Substitutions in a helical minibinder against an HxlR-type protein

The surface covered by the binder lies on an HTH hxlR-type domain-containing protein from Actinomycetes. It spans helices that display basic side chains, adjoining strands, and a loop bearing methionine and proline. The binder is a helical miniprotein of 65 residues.

Target sequence: MAARGGCKAVVADKWSMRVVSDLGAGPRRFTDLKRGLEGISQRMLTVTLRSLERDGIVTRTVLQVMPPNVTYELTPMGTAMLEAATPLLRWSTDYLPRITEARADYDARPGD

Starting binder: SEEEEEEILEDIAFYAQELPVPEVKKLAREARRKMKEAKDPDEKKFYRRVFKLLLLIISRKKRNQ

This is the structural model for those sequences.
Amino acid sequence: MAARGGCKAVVADKWSMRVVSDLGAGPRRFTDLKRGLEGISQRMLTVTLRSLERDGIVTRTVLQVMPPNVTYELTPMGTAMLEAATPLLRWSTDYLPRITEARADYDARPGD
Amino acid sequence: SEEEEEEILEDIAFYAQELPVPEVKKLAREARRKMKEAKDPDEKKFYRRVFKLLLLIISRKKRNQ
């Protein structure tokens, strides 16, 4: 196993690593993240951000103005996690077409 | 732009849904103040939308408690 303990769940979670990766480019509003993560529901993004914040990977900053400015960004722990995960994320991106093809082949199996 | 305003309203809604009613009321008062102070009609319209959104959220929170 490449990971031990709590960060294993974050690495395995579909949306958590995508959120962390997007935040690698800097602070983001909720709608910035939602736009960048095609297919994520508002509810799923909410749950994901709360989990990452609870784990200390992401922090929320609220600038008390009207309208309020709310952004999310990586903590130093979150940045370190992203750096550690970058080779795996790159592998995933490089192999996505092959994964997609394998899924199509599996799903097209002759019925029993 | 209108697209940017819609995104700001969505961000506000997401944030305010997590707040206690008294805090949402504070935001609503600030939005109303900005609406009244705004001289640009488009700016006034925007703060009216913010104000109405926050009132809707207050109403929904009270109904669900």

All structures here are computed, and every verdict on binding is drawn from those models rather than from measurement. Each mutant is built on the best design so far, the incumbent, and compared with it. Substitutions always refer to the binder.

At the outset, the binder's first helix sets acidic residues against target Arg29, Lys34, Arg35 and Arg50, while its Phe14 and Tyr15 cover less polar ground. Its second and third helices meet the target loop at Met66, Pro67 and Pro68.

For I12M with A31F, the prediction is a setback. In the incumbent, Ile12 of the first helix rests on target Pro67 and Ala31 of the second on target Met66. The mutant cannot be placed reliably on the target, so its contacts are unknown. A longer chain and a bulky ring may crowd the loop, but either could be responsible.

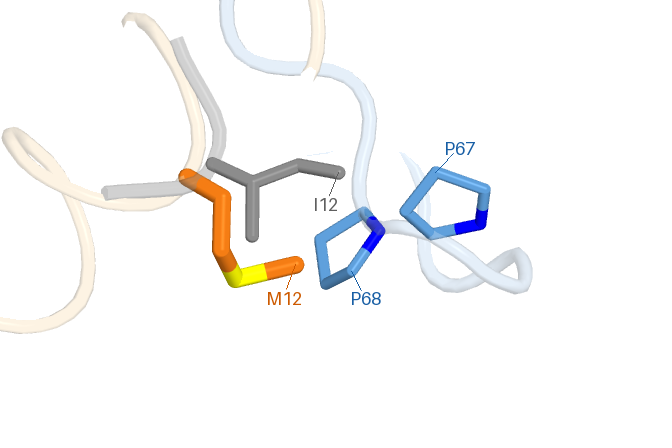
Close-up of I12M near target Pro67 and Pro68, with the old side chain in gray, the new one in orange and target residues in blue. These views use one predicted model apiece and draw its polar contacts as dashes; a bond that most other predictions lack is treated as absent in the text.

Y47F with V50L is predicted to improve binding. Both lie in the third helix. Tyr47 lies against target Met66, whereas Phe47 reaches Pro67 as well; Val50 grazes Met66, and Leu50 grazes both. Removing a hydroxyl and lengthening an aliphatic chain plausibly suit this nonpolar loop, although binder Leu27 and Ala31 lose their contacts with it in this model. The pair is carried forward.

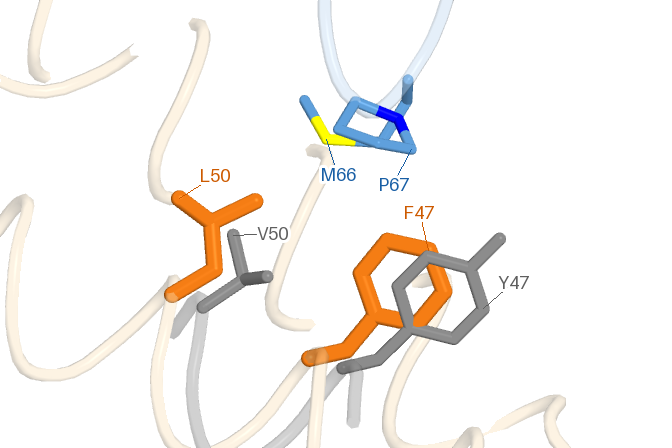
Close-up of Y47F and V50L beside target Met66 and Pro67.

Carrying E7D and D42K, the binder is expected to bind better than the incumbent. In the first helix, Asp7 preserves the salt bridges of Glu7 to target Arg29 and Arg35 and its packing on Thr31, but no longer lies close to the like charge of target Asp32. Binder Glu4 also gains a bridge to Arg29. The shorter acid may retain attraction while shedding repulsion. Position 42, in the third helix, has no persistent target contact before or after, though an indirect contribution remains possible. Both substitutions enter the incumbent.

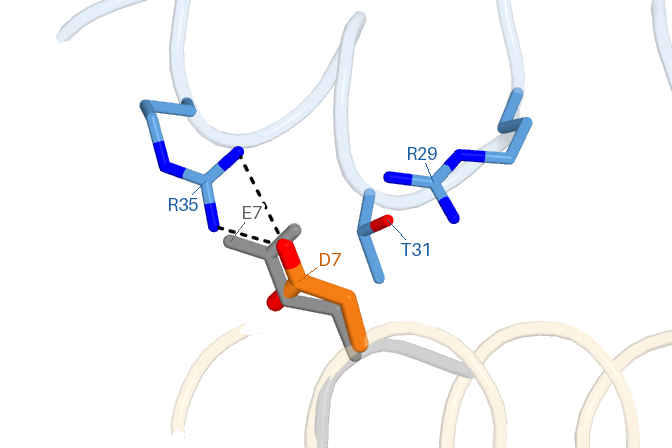
Close-up of E7D with target Arg29, Thr31 and Arg35.

Incorporating E4A and K34Q is predicted to reduce affinity. Ala4, near the start of the first helix, gives up the salt bridge to target Arg29 and makes no lasting contact in its place. In the second helix, Gln34 lies against target Met66 as the lysine does. The missing charge pair is the more visible explanation, though the two effects are not separated.

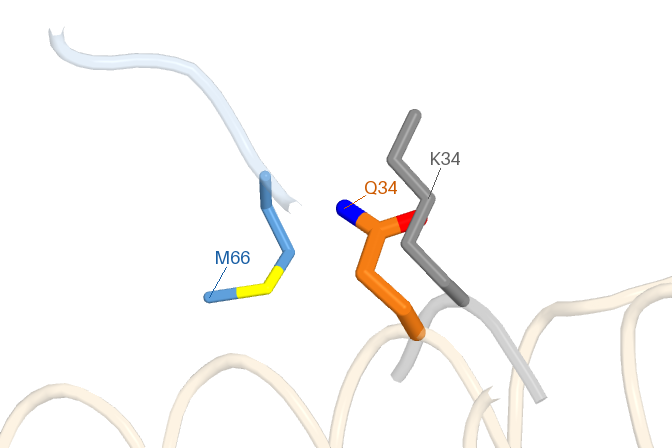
Close-up of K34Q against target Met66.

The binder with E10Q and F14Y roughly matches the incumbent in modelled binding, and is not adopted. Gln10, in the first helix, still rests on target Thr31 but lacks the salt bridge from Glu10 to target Lys34. Phe14 contacts target Phe30, Thr46, Leu49 and Tyr72, of which Tyr14 retains only Phe30. Unless the substitutions offset each other, neither that bridge nor the ring's wider contacts appear essential.

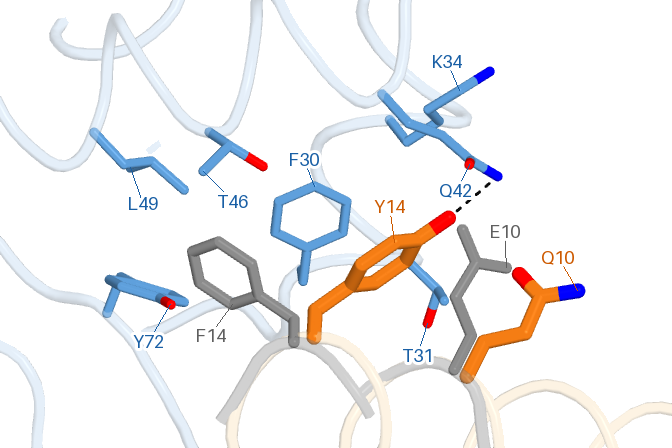
Close-up of F14Y and E10Q among target Phe30, Thr31, Lys34, Gln42, Thr46, Leu49 and Tyr72.

The computed result for E4Y with E10N is a setback. Tyr4 merely brushes target Arg29, and Asn10 merely brushes Thr31, so the salt bridges to target Arg29 and Lys34 from these positions both disappear. Binder Asp7 now lies near target Asp32, and Phe14 trades target Thr46, Leu49 and Tyr72 for Gln42. Removing two acids probably weakens the match to this basic surface.

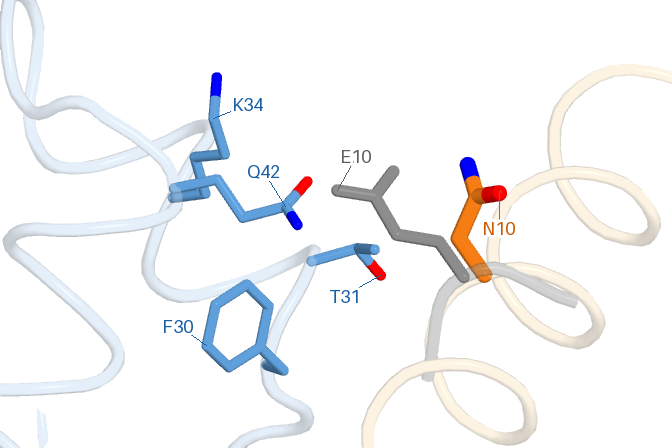
Close-up of E10N with target Phe30, Thr31, Lys34 and Gln42.

I8V with A31K brings a large predicted impairment. In the incumbent, Ile8 of the first helix packs against target Pro67 and Ala31 against Met66; the mutant yields no trustworthy arrangement. Valine may leave the proline less covered, and lysine brings length and charge to a nonpolar contact. Both enlargements of Ala31 accompany an uncertain complex, which suggests limited room without proving it.

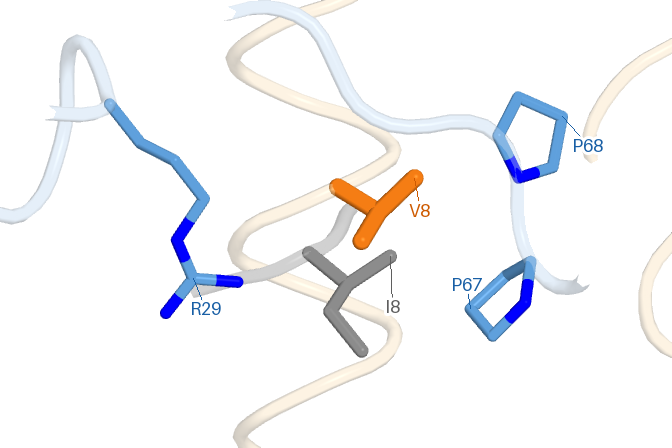
Close-up of I8V near target Arg29, Pro67 and Pro68.

Carrying E4Y and E18N, the binder is expected to bind less well than the incumbent. Tyr4 again only skims target Arg29. Further along the first helix, the salt bridge from Glu18 to target Arg50 becomes a hydrogen bond from Asn18. A neutral amide can accept a hydrogen bond from arginine but offers no opposite charge, so weaker attraction at both ends of the helix is a reasonable explanation.

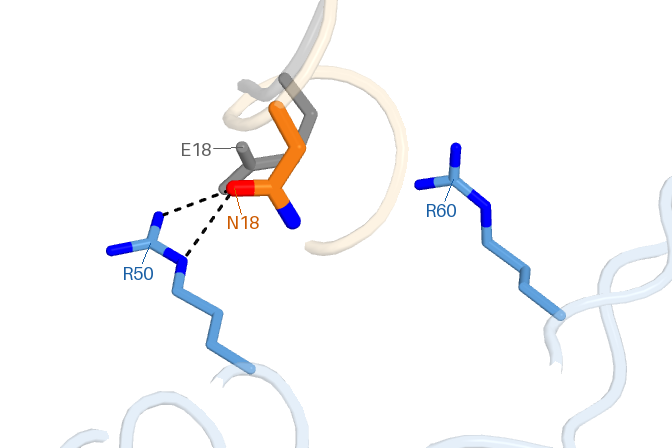
Close-up of E18N with target Arg50 and Arg60.

Incorporating E10Y and E30L lowers the predicted affinity. Tyr10 forfeits the bridge to target Lys34 but packs against Phe30, Thr31 and Gln42, forming a hydrogen bond to the glutamine. In the second helix, Leu30 settles on target Met66, which Glu30 hardly reaches, while binder Phe14 loses target Leu49. These contacts do not readily explain the decline, and they show that added packing need not improve a design.

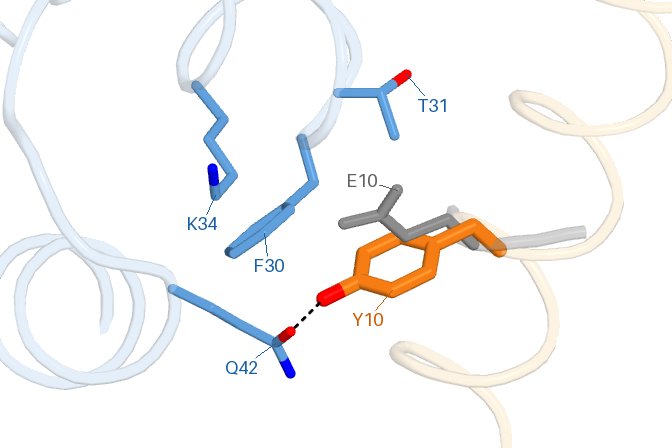
Close-up of E10Y with target Phe30, Thr31, Lys34 and Gln42.

The binder with E10T and Y15E falls far short of the incumbent in predicted binding. Thr10 keeps target Thr31 but not the bridge to Lys34. Tyr15, in the first helix, lies across Arg60, Val62 and Val70 of the target strands; Glu15 forms a salt bridge with Arg60 and retains Val70, but leaves Val62. Since an earlier mutant tolerates losing the Lys34 bridge, suspicion falls on the loss of the ring, whose broad face a new charge pair may not replace.

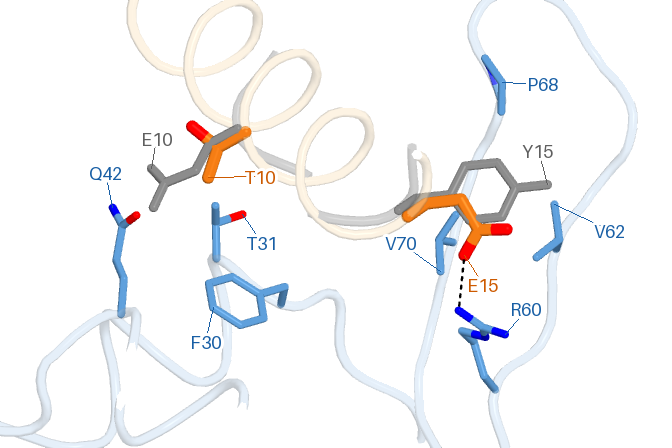
Close-up of Y15E and E10T with target Phe30, Thr31, Gln42, Arg60, Val62, Pro68 and Val70.

For E3P with Y15P, the models indicate a setback. Glu3 only grazes target Arg35, and Pro3 has no stable contact. Pro15 touches target Val70 and Tyr72 but not Val62, and a backbone hydrogen bond replaces the packing on Arg60. Binder Phe14, Glu18 and Leu27 gain contacts, yet Glu4 and Asp7 lose their bridges to target Arg29, and Ile12 leaves Pro67. Proline lacks the amide hydrogen that a helix normally uses, so distortion of the first helix may underlie these scattered changes.

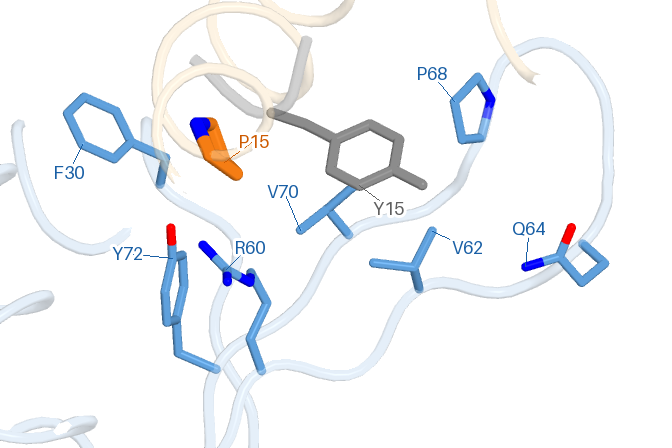
Close-up of Y15P with target Phe30, Arg60, Val62, Gln64, Pro68, Val70 and Tyr72.

D7Y with K34N is predicted to impair binding severely. Tyr7 abandons target Arg29, Arg35 and Thr31 for Gln42, and Asn34 scarcely reaches Met66. The binder shifts on the target, losing the contacts of its Ile8 with Pro67, its Glu10 with Lys34 and its Phe14 with Leu49. An acid between the two arginines probably helps position the first helix, although the shorter residue at 34 may share the blame.

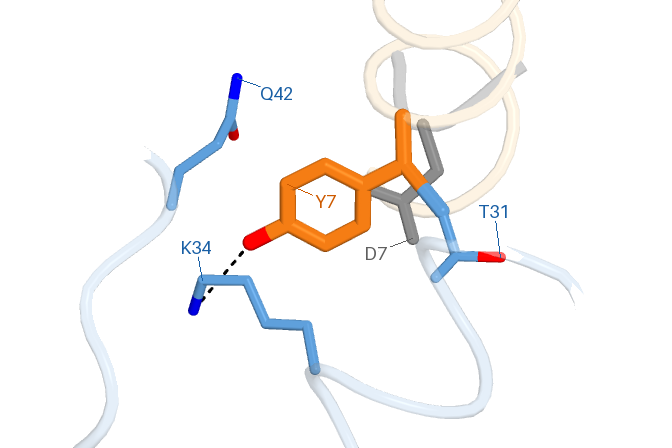
Close-up of D7Y with target Thr31, Lys34 and Gln42, the old binder being laid onto the new pose.

Carrying E10D and Y15Q, the binder is much weaker than the incumbent in the predictions. Asp10 keeps its charge, but makes no bridge to target Lys34 and only brushes Thr31. Gln15 hydrogen bonds to target Arg60 and touches Val70, leaving Val62. Binder Asp7 and Asp11 both lose their bridges to target Arg29, and Asp7 exchanges packing on Thr31 for a backbone hydrogen bond. Binder Phe14 and Leu27 pick up target Gln42 and Pro68, respectively. Once more, a polar bond to Arg60 appears a poor exchange for aromatic packing.

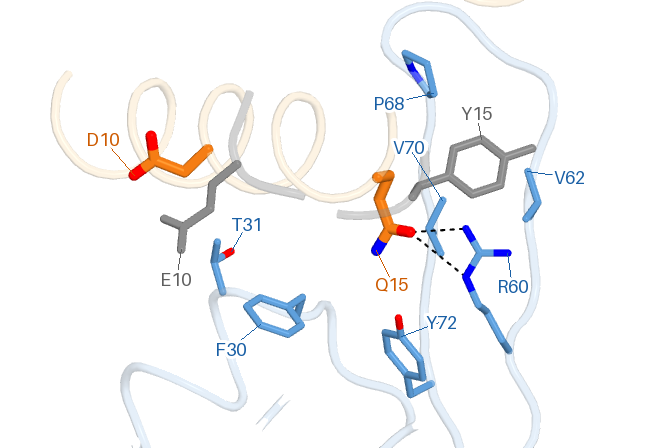
Close-up of Y15Q and E10D with target Phe30, Thr31, Arg60, Val62, Pro68, Val70 and Tyr72.

Incorporating E18K and L50N is expected to reduce affinity sharply. The incumbent's Glu18 pairs with target Arg50, and its Leu50 lightly touches Met66 and Pro67. No dependable complex emerges for the mutant. Lysine would bring a positive charge toward the arginine, and asparagine a polar group toward the nonpolar loop, perhaps also unsettling the binder's own packing. Either could contribute.

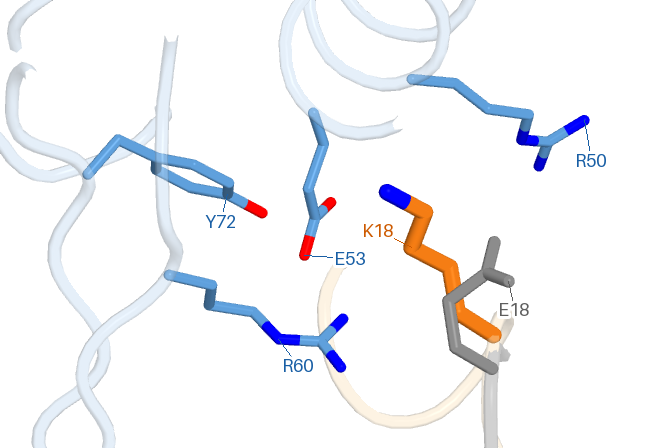
Close-up of E18K near target Arg50, Glu53, Arg60 and Tyr72.

The binder with I8F and Y15V is predicted to underperform the incumbent by a wide margin. Its placement is too uncertain to show what becomes of the contacts of Ile8 with target Pro67, or of Tyr15 with the strands. Phenylalanine may fit poorly against the proline, and valine, though nonpolar, is probably too short to span the surface that tyrosine covers.

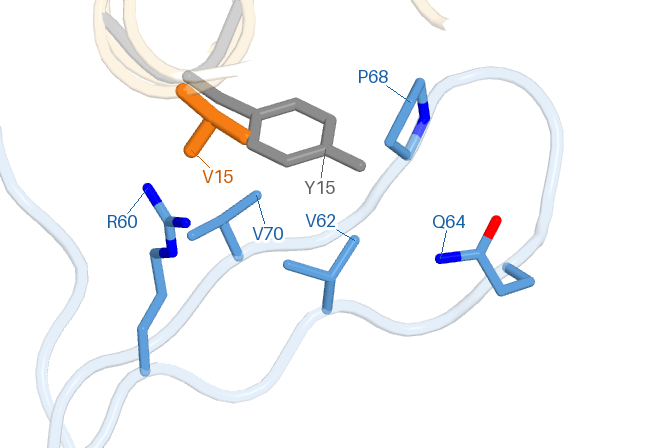
Close-up of Y15V near target Arg60, Val62, Gln64, Pro68 and Val70.

For I12V with F14V, the prediction is a large improvement. Ile12 now contacts target Pro67 and Pro68, and Val12 keeps only Pro68. Val14 retains target Phe30 and gains Gln42, giving up Thr46, Leu49 and Tyr72, while binder Leu27 regains Pro68. Smaller side chains may let the first helix seat more comfortably, consistent with the earlier sign that the wider contacts of Phe14 are dispensable. The contacts alone do not account for so large a gain, nor divide it between the substitutions. Both are retained.

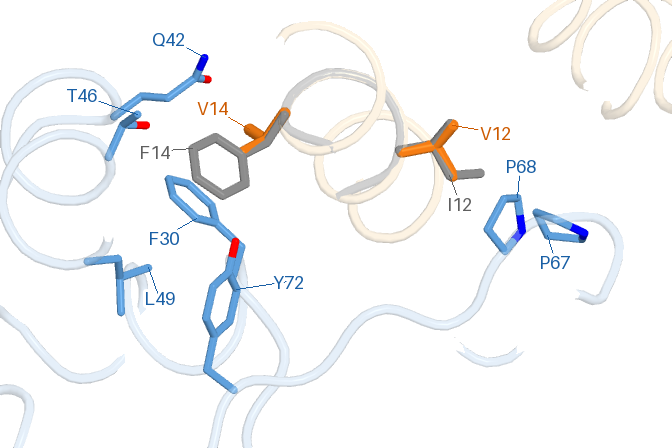
Close-up of F14V and I12V with target Phe30, Gln42, Thr46, Leu49, Pro67, Pro68 and Tyr72.

The best design overall therefore carries E7D, I12V, F14V, D42K, Y47F and V50L. Its interface is modelled with confidence, and its predicted binding is far better than that of the starting binder.

Final binder: SEEEEEDILEDVAVYAQELPVPEVKKLAREARRKMKEAKDPKEKKFFRRLFKLLLLIISRKKRNQ

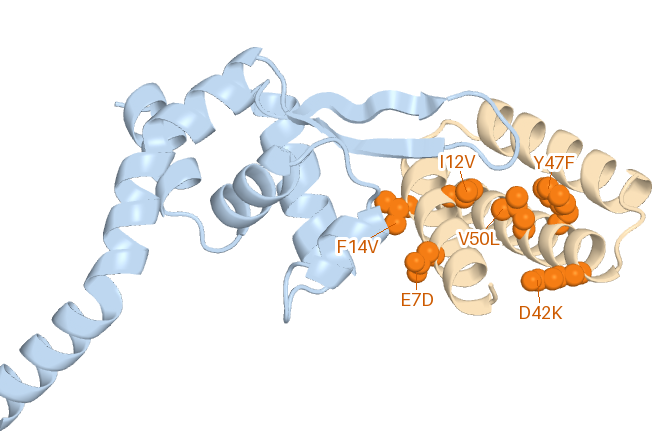
The final complex, with the target in pale blue, the binder in pale orange and side chains that differ from the start as orange spheres.

Against this target, the predictions favor an acidic first helix: binder Glu4, Asp7 and Asp11 around target Arg29, with Asp7 also reaching Arg35, and Glu18 opposite target Arg50. Asp11, never varied, additionally hydrogen bonds to target Thr31. Binder Glu10 pairs with target Lys34, although glutamine seems tolerable there. They also favor the aromatic Tyr15 across the target strands, small nonpolar residues at binder positions 12 and 14, and hydrophobic cover for the target's Met66 to Pro68 loop from Ile8, Leu27, Phe46, Phe47 and Leu50.

Since every substitution is tested with a partner, the cautions are inferences. The models argue against removing or reversing the charges that face the arginines, replacing Tyr15 with a smaller or nonaromatic residue, enlarging Ala31, altering Ile8, or making position 50 polar. They favor matched charge and a well-fitted nonpolar surface over added bulk.